Student: The target is a bacterial DUF4157 domain-containing protein: MITFIENWIDETLNNYSSQKQSCSQFSEEFKGFYPLEFLQKCNFVVVNKIPKPDHPSLIDAGLGSFIDEPSDGITYKNTYFIKSGYEQTPSLHFHELVHVLQWNILGVSGFINRYIYELKKYGYDDAPLEVMAYYLEDLYSNNEKPIDVSNYVNQKI

The starting binder is a nanobody: QLQLVESGGGLVQAGGSMRLSCAASRNSGIREIGWHRQAPGKQRELVAKIGIVGMSYADSVKGRFTISRDNTKNTVYLQMNSLKVEDTAVYYCAANEIRRYDDYWGQGTQVTVSS

In silico complex, binder last:
């Protein structure tokens, strides 16, 4: 099941490779939260429909709420997808970049396993990986003093 | 679908107090909820909100306004003290849902502060 999800992710990222935009454009906006060196390694893609795997076997694996819930963004590895109309929403970019860090720290298999576990145990709204991203996004949105997001995620994950 | 209903607006003399209420149709799935206002001829501005990290206020209302939440009633309050004529505006309750970046808005309630 993990291999199926990873293969789907890799195929999807490959299909959108020519549409990637660098997150380095956010270096000034996210100063103090995300260093330029990190942002340069991150990409986003603007899409009309957020790509999600929709094979019936994924519902059996506990991904039903993830697949069915509408969202304005999603992150796969170092690339996130933004629904058209929201690409000028800095808080959404900030949120998805937290997920890039989570992918980096846990690794591909680690992230997928953890997310499935969290969805089963806590449900989609209360998954700790999502709660962490919303917490950090809220700090940014409230104009709180910048904190090193990478350090925070490393300490709490 | 999340619904927000404001109440409590009206006319008040400068220096007075007023409390606004925003009843939400549910608590679950709300990432943040709070108050915005729009004075005649001006842009809508954030007044106060409750999010995951806590409460946030516009500089123009700090120390005078207090936002609070009663989860048993799914209601958010804005206590407005030491009101000034420049606080005259339509006050809107607004909320965001988890995973969505569009705001839900109430219909607004008029607050008029007379000198």
């Amino acid at each position: 099941m993990i291999t199926f999800i990873e293969n789907w992710i890799d195929e999807t990222l490959n299909n959108y490779s020519s549409q990637k935009q660098s997150c380095s454009q956010f270096s000034e906006e996210f100063k103090g939260f995300y260093p330029l060196e990190f942002l340069q390694k991150c990409n986003f893609v603007v899409v009309n429909k957020i790509p999600k795997p929709d094979h019936p076997s994924l519902i059996d694996a506990g991904l039903g709420s993830f697949i069915d819930e509408p969202s304005d963004g999603i992150t796969y590895k170092n690339t996130y997808f933004i629904k058209s109309g929201y690409e000028q929403t800095p808080s959404l970019h900030f949120h998805e970049l937290v997920h890039v860090l989570q992918w980096n720290i846990l690794g591909v298999s680690g992230f997928i396993n953890r997310y499935i576990y969290e969805l089963k145990k806590y449900g989609y709204d209360d998954a700790p990986l999502e709660v962490m991203a919303y917490y950090l996004e809220d700090l940014y949105s409230n104009n709180e003093k910048p904190i090193d997001v990478s350090n925070y995620v490393n300490q709490k994950i | 679908q999340l619904q927000l209903v404001e109440s409590g607006g009206g006319l008040v003399q400068a220096g007075g107090s007023m409390r606004l209420s925003c009843a939400a149709s549910r608590n679950s799935g709300i990432r943040e909820i709070g108050w915005h206002r729009q004075a005649p001829g001006k842009q809508r501005e954030l007044v106060a909100k409750i999010g995951i990290v806590g409460m946030s206020y516009a500089d123009s209302v700090k120390g005078r306004f207090t936002i609070s939440r009663d989860n048993t009633k799914n209601t958010v309050y804005l206590q407005m003290n030491s009101l000034k004529v420049e606080d005259t505006a339509v006050y809107y309750c607004a909320a965001n849902e988890i995973r969505r970046y569009d705001d839900y808005w109430g219909q607004g309630t008029q607050v008029t502060v007379s000198s």

How does it sit?

Tutor: All structures and outcomes here are computed, and none is confirmed by experiment. Numbering is sequential along each chain, not by an antibody scheme.

In CDR1, binder R31 lies against target Y134 and forms a salt bridge with E137. In CDR2, binder I52 and V53 cover the target helix around Y135 and D138, while K49 hydrogen-bonds to target N142. CDR3 runs past target D72, setting binder Y101 among target Y86, L92 and E137.

Student: What happens with binder edits E32I and Y101R? E32 sits near the like-charged target D138, while Y101 touches target Y86, S91 and L92 and hydrogen-bonds to D72 and E137.

Tutor: The variant ranks lower than the start, which remains the incumbent, our best design so far. It has no reliable placement. Losing the tyrosine ring may be responsible, but the edits cannot be separated.

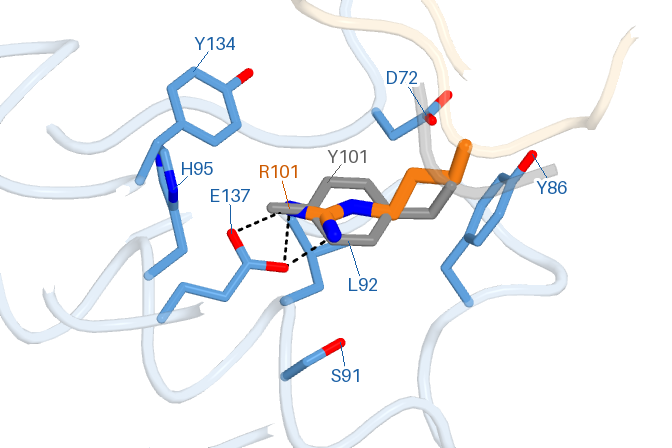
Y101R near target D72, Y86, L92 and E137, with the old side chain gray, the new one orange and target residues blue. The close-ups each come from a single predicted structure, whose polar contacts are dashed; a bond that most other predictions lack is treated as absent in the text.

Student: And R99P with D102T? R99 forms salt bridges with target E69 and D125 and backbone hydrogen bonds with D72 and Y134. D102 touches and hydrogen-bonds to target Y86.

Tutor: This pair is computed to be strongly unfavorable, and its position is uncertain. Proline lacks a backbone NH, so it could disrupt the pairing with D72.

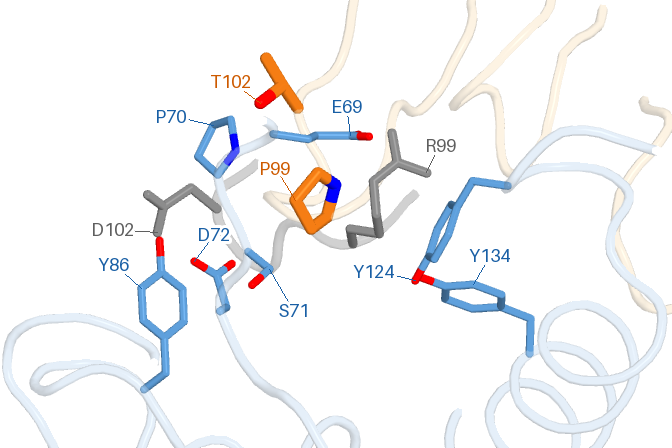
R99P and D102T beside target E69, D72, Y86 and Y134.

Student: What about D102G alone, removing the side chain that meets target Y86?

Tutor: It ranks about the same, so the incumbent stays. Glycine bonds to Y86 through its backbone, suggesting the aspartate is dispensable.

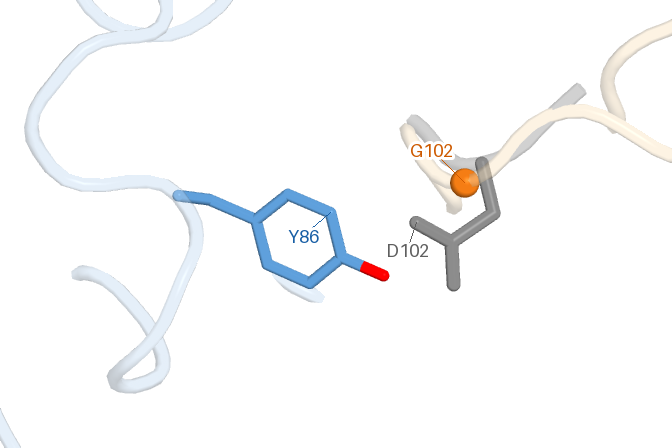
D102G beside target Y86.

Student: How does I52M fare? I52 rests on target Y134, Y135 and D138, with a backbone hydrogen bond to D138.

Tutor: It ranks higher and becomes the incumbent. Methionine keeps those contacts, and binder K49 gains a salt bridge with D138. A flexible, unbranched chain may settle more easily against the helix.

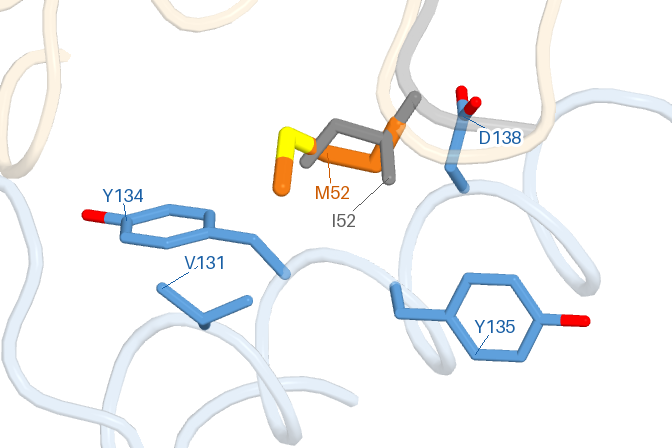
I52M with target V131, Y134, Y135 and D138.

Student: And E32H, replacing the acid near target D138?

Tutor: The ranking is essentially unchanged, and E32 stays. Histidine touches and hydrogen-bonds to D138, but binder K49 loses its salt bridge and M52 loses contact with target Y135. These changes may cancel.

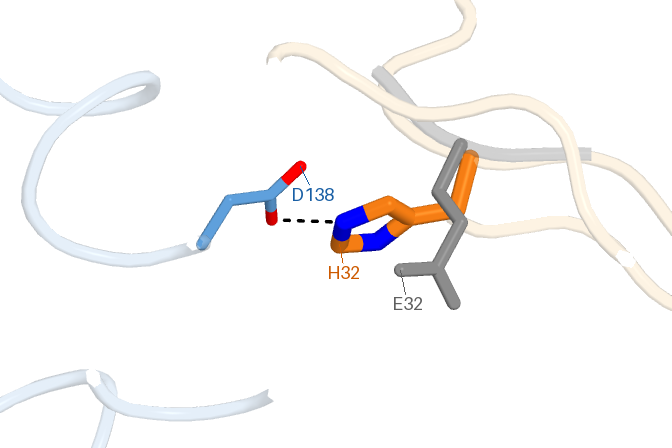
E32H beside target D138.

Student: What of G51R with Y101R? G51 only grazes target D138, while Y101 contacts target D72, Y86, L92 and E137.

Tutor: That variant ranks far lower, with no dependable pose. Arginine might crowd the helix at 51 or fit the tyrosine's site poorly.

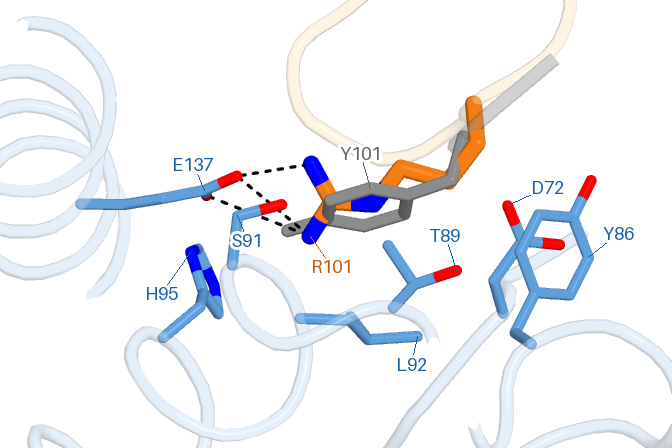
Y101R among target D72, Y86, L92 and E137.

Student: In the incumbent, R99 lies along target S71, hydrogen-bonds to Y115 and Y124, and pairs with the charge of E130. What does R99Y do?

Tutor: It is computed to be unfavorable. Tyrosine keeps the packing and backbone bonds and adds a hydrogen bond to the Y124 backbone, but loses the salt bridge and the Y115 bond. A large side chain here may need those polar partners to earn its room.

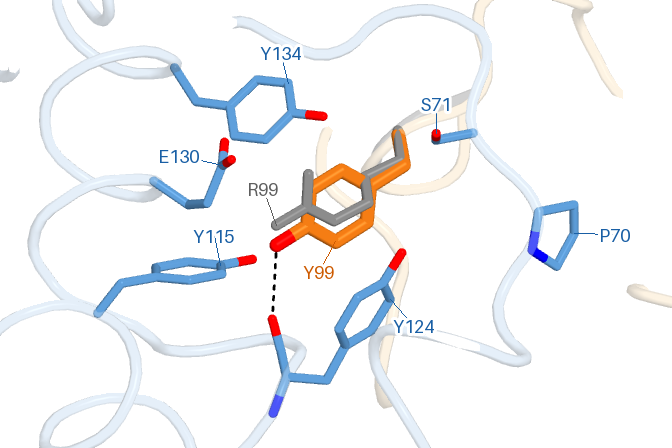
R99Y near target S71, Y115, Y124 and E130.

Student: And R100V? The arginine only brushes target P70 and D72 in this design.

Tutor: It ranks lower. Valine brushes the same residues, so local contacts do not explain the result, though binder K49 loses its salt bridge with target D138.

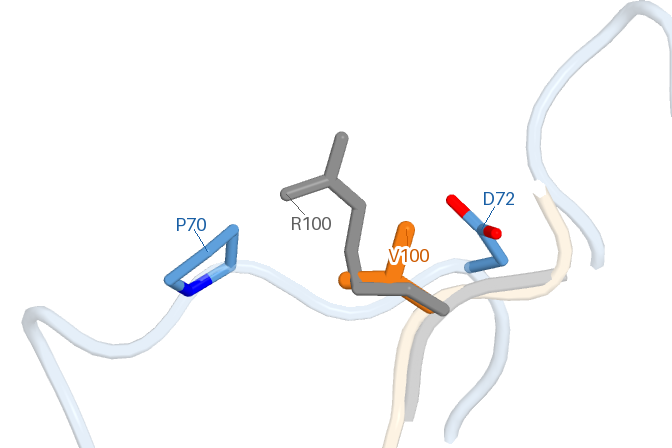
R100V beside target P70 and D72.

Student: How about I98Y with Y101S? I98 leans on target D125 and Y134, and Y101 reaches target Y86, L92 and E137.

Tutor: Together they are computed to be strongly unfavorable, and no trustworthy pose emerges. Serine probably cannot fill the ring's space, although I98Y may contribute too.

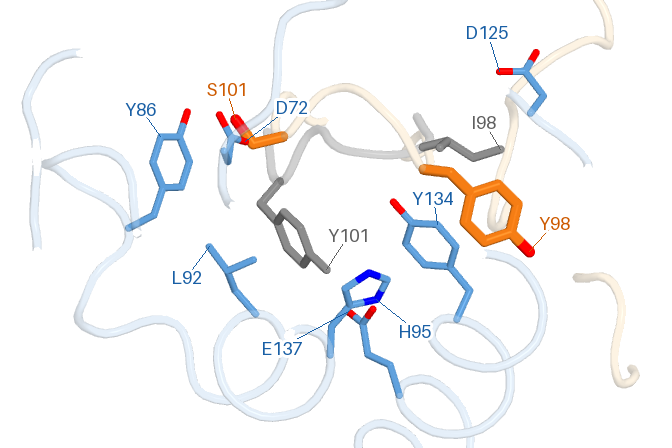
Y101S and I98Y, overlaid on the earlier design's pose, near target Y86, L92, D125 and Y134.

Student: What if R99L replaces the arginine that reaches target Y115, Y124 and E130?

Tutor: The variant ranks far lower. Leucine keeps the backbone bonds and touches target E69, S71 and Y124, but makes no polar side-chain contacts. Greasy bulk seems poorly suited to this acidic neighborhood.

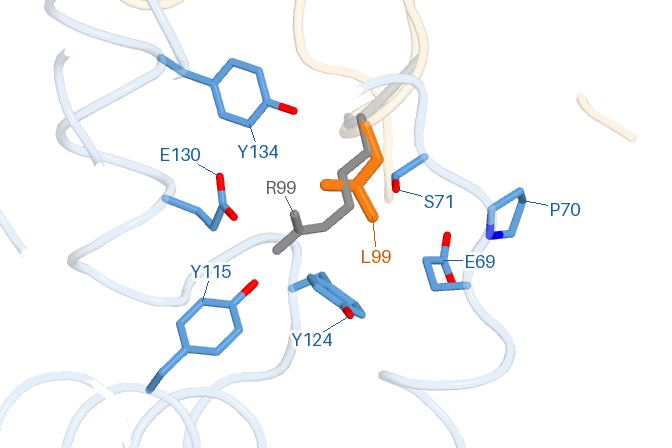
R99L near target E69, S71, Y124 and E130.

Student: And V53F with R99G? V53 touches target Y135, D138 and L139, and R99 has those same polar partners.

Tutor: The pair is computed to be favorable, and both edits join I52M in the incumbent. F53 spreads over target V131, Y134, Y135 and D138, while G99 retains the backbone bonds to target D72 and Y134. Binder R31 gains a salt bridge to D138 as K49 loses one, and binder I98 now reaches target Y124. The ring may improve helix coverage while glycine lets CDR3 settle, but neither edit can take sole credit.

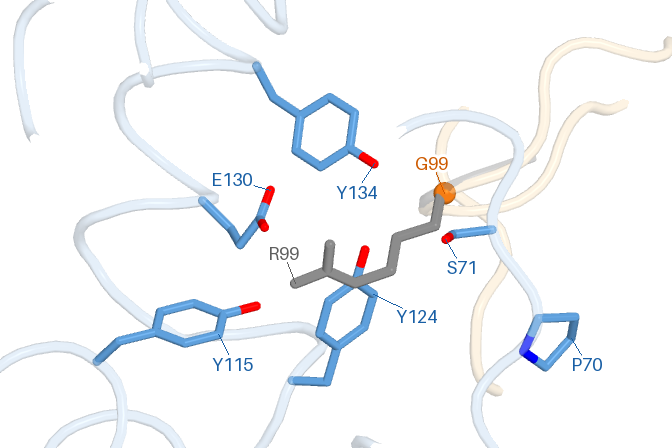
R99G near target S71, Y124, E130 and Y134.

Student: What about G51N with I98F? G51 has no consistent contact, and I98 meets target Y124, D125 and Y134.

Tutor: This variant ranks far higher and takes over as incumbent. N51 lies against target D138 and hydrogen-bonds to N142, while F98 keeps isoleucine's partners. A ring plausibly suits those two tyrosines, and asparagine suits the polar helix face. Their shares of the gain are unknown.

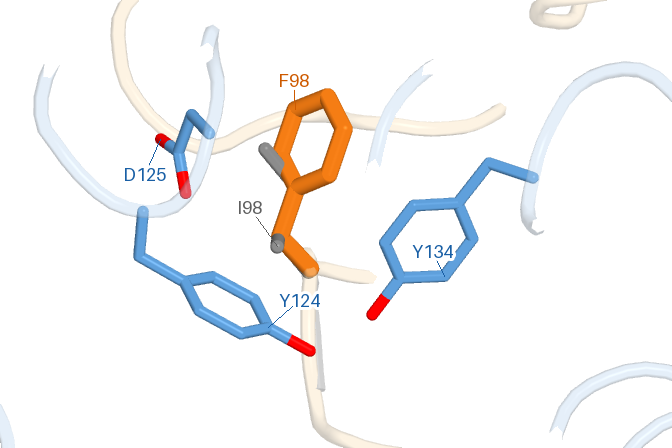
I98F with target Y124, D125 and Y134.

Student: And F53W with G99M? F53 now touches target Y135, D138, L139 and E144, while G99 makes only backbone bonds.

Tutor: They rank lower. Tryptophan gains target Y134 but leaves L139 and E144, and methionine meets target E69, S71 and Y124. Either the altered ring fit or nonpolar bulk at 99 could be the cost.

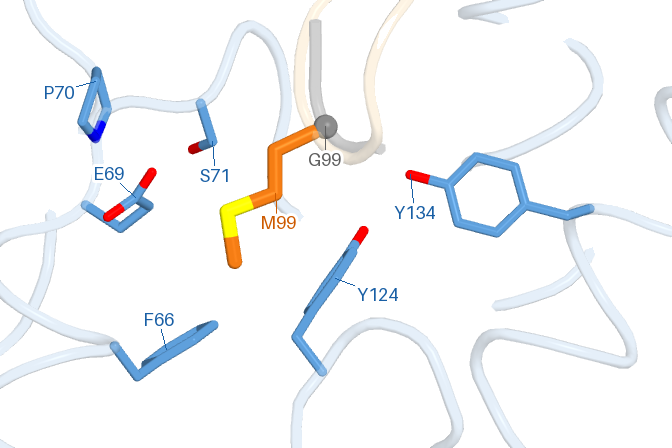
G99M near target E69, S71, Y124 and Y134.

Student: How does F98H do, changing the ring against target Y124, D125 and Y134?

Tutor: It is computed to be strongly unfavorable. The pose shifts, with histidine keeping Y134 and hydrogen-bonding to target D138 but leaving Y124 and D125. Binder R31 also loses target Y134 and E137. This single edit suggests that a nonpolar ring at 98 helps seat the binder.

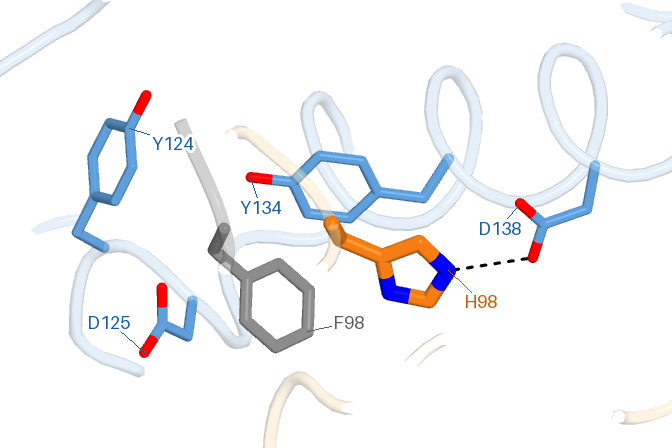
F98H with target Y124, D125, Y134 and D138.

Student: What about F98L with Y101L? These rings meet target Y124 and Y134, and target Y86, L92 and E137, respectively.

Tutor: The variant ranks far lower and cannot be placed reliably. Hydrophobicity alone appears insufficient at one or both sites.

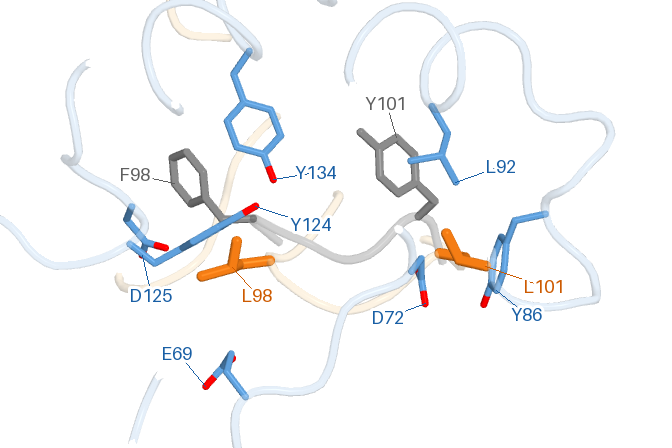
Y101L and F98L, overlaid on the earlier design's pose, near target Y86, L92, Y124 and Y134.

Student: And F98Y with D102F? F98 lies by target D125 and those tyrosines, and D102 bonds to target Y86.

Tutor: This is computed to be strongly unfavorable, leaving the pose uncertain. A hydroxyl at 98 or bulk at 102 might be hard to accommodate.

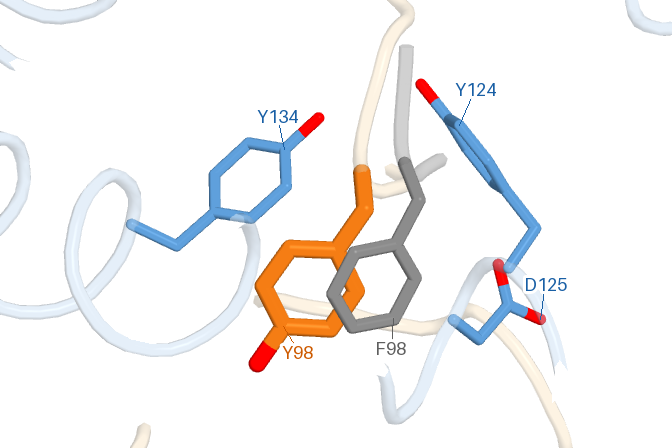
F98Y beside target Y124, D125 and Y134.

Student: What of F53Y with R100W? F53 covers target Y135 and L139. R100 now touches target P70 and forms a salt bridge with D72, near the like-charged K83.

Tutor: The pair ranks far lower, without a credible pose. Losing the salt bridge or burying a hydroxyl could each be responsible.

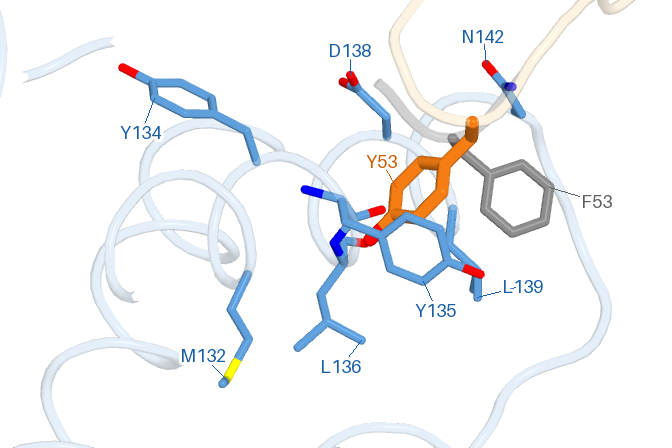
F53Y, overlaid on the earlier design's pose, near target Y135, D138, L139 and N142.

Student: Which design is best overall?

Tutor: The incumbent carrying G51N, I52M, V53F, I98F and R99G ranks far higher than the start, with a confidently predicted interface: QLQLVESGGGLVQAGGSMRLSCAASRNSGIREIGWHRQAPGKQRELVAKINMFGMSYADSVKGRFTISRDNTKNTVYLQMNSLKVEDTAVYYCAANEFGRYDDYWGQGTQVTVSS

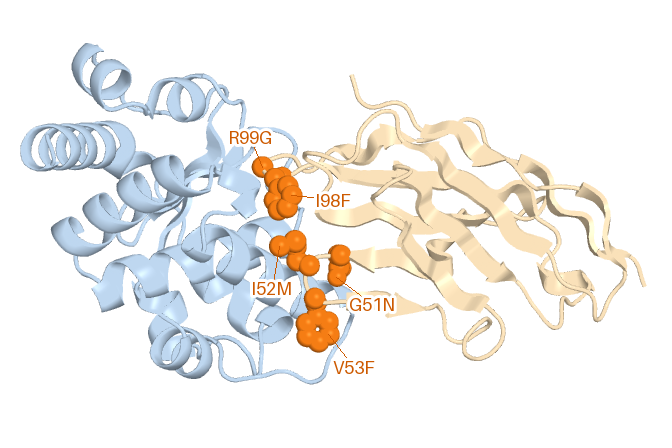
The final complex, with the target pale blue, the binder pale orange and side chains that differ from the start as orange spheres.

Student: So what does this target want from a binder?

Tutor: The predictions favor hydrophobic cover for the target helix from V131 to L139, supplied by binder M52 and F53, with polar N51 reaching target N142 and positive R31 meeting target E137 and D138.

In CDR3, they favor phenylalanine at 98 against target Y124 and Y134, backbone hydrogen bonds from G99, and arginine at 100 near target D72. Binder Y101 appears to need its ring and its hydrogen bond to target E137, though it changes only in paired edits. Binder positions 32 and 102 tolerate histidine and glycine, respectively.

They disfavor histidine at 98, large uncharged side chains at 99, valine at 100, and every variant here that gives up Y101.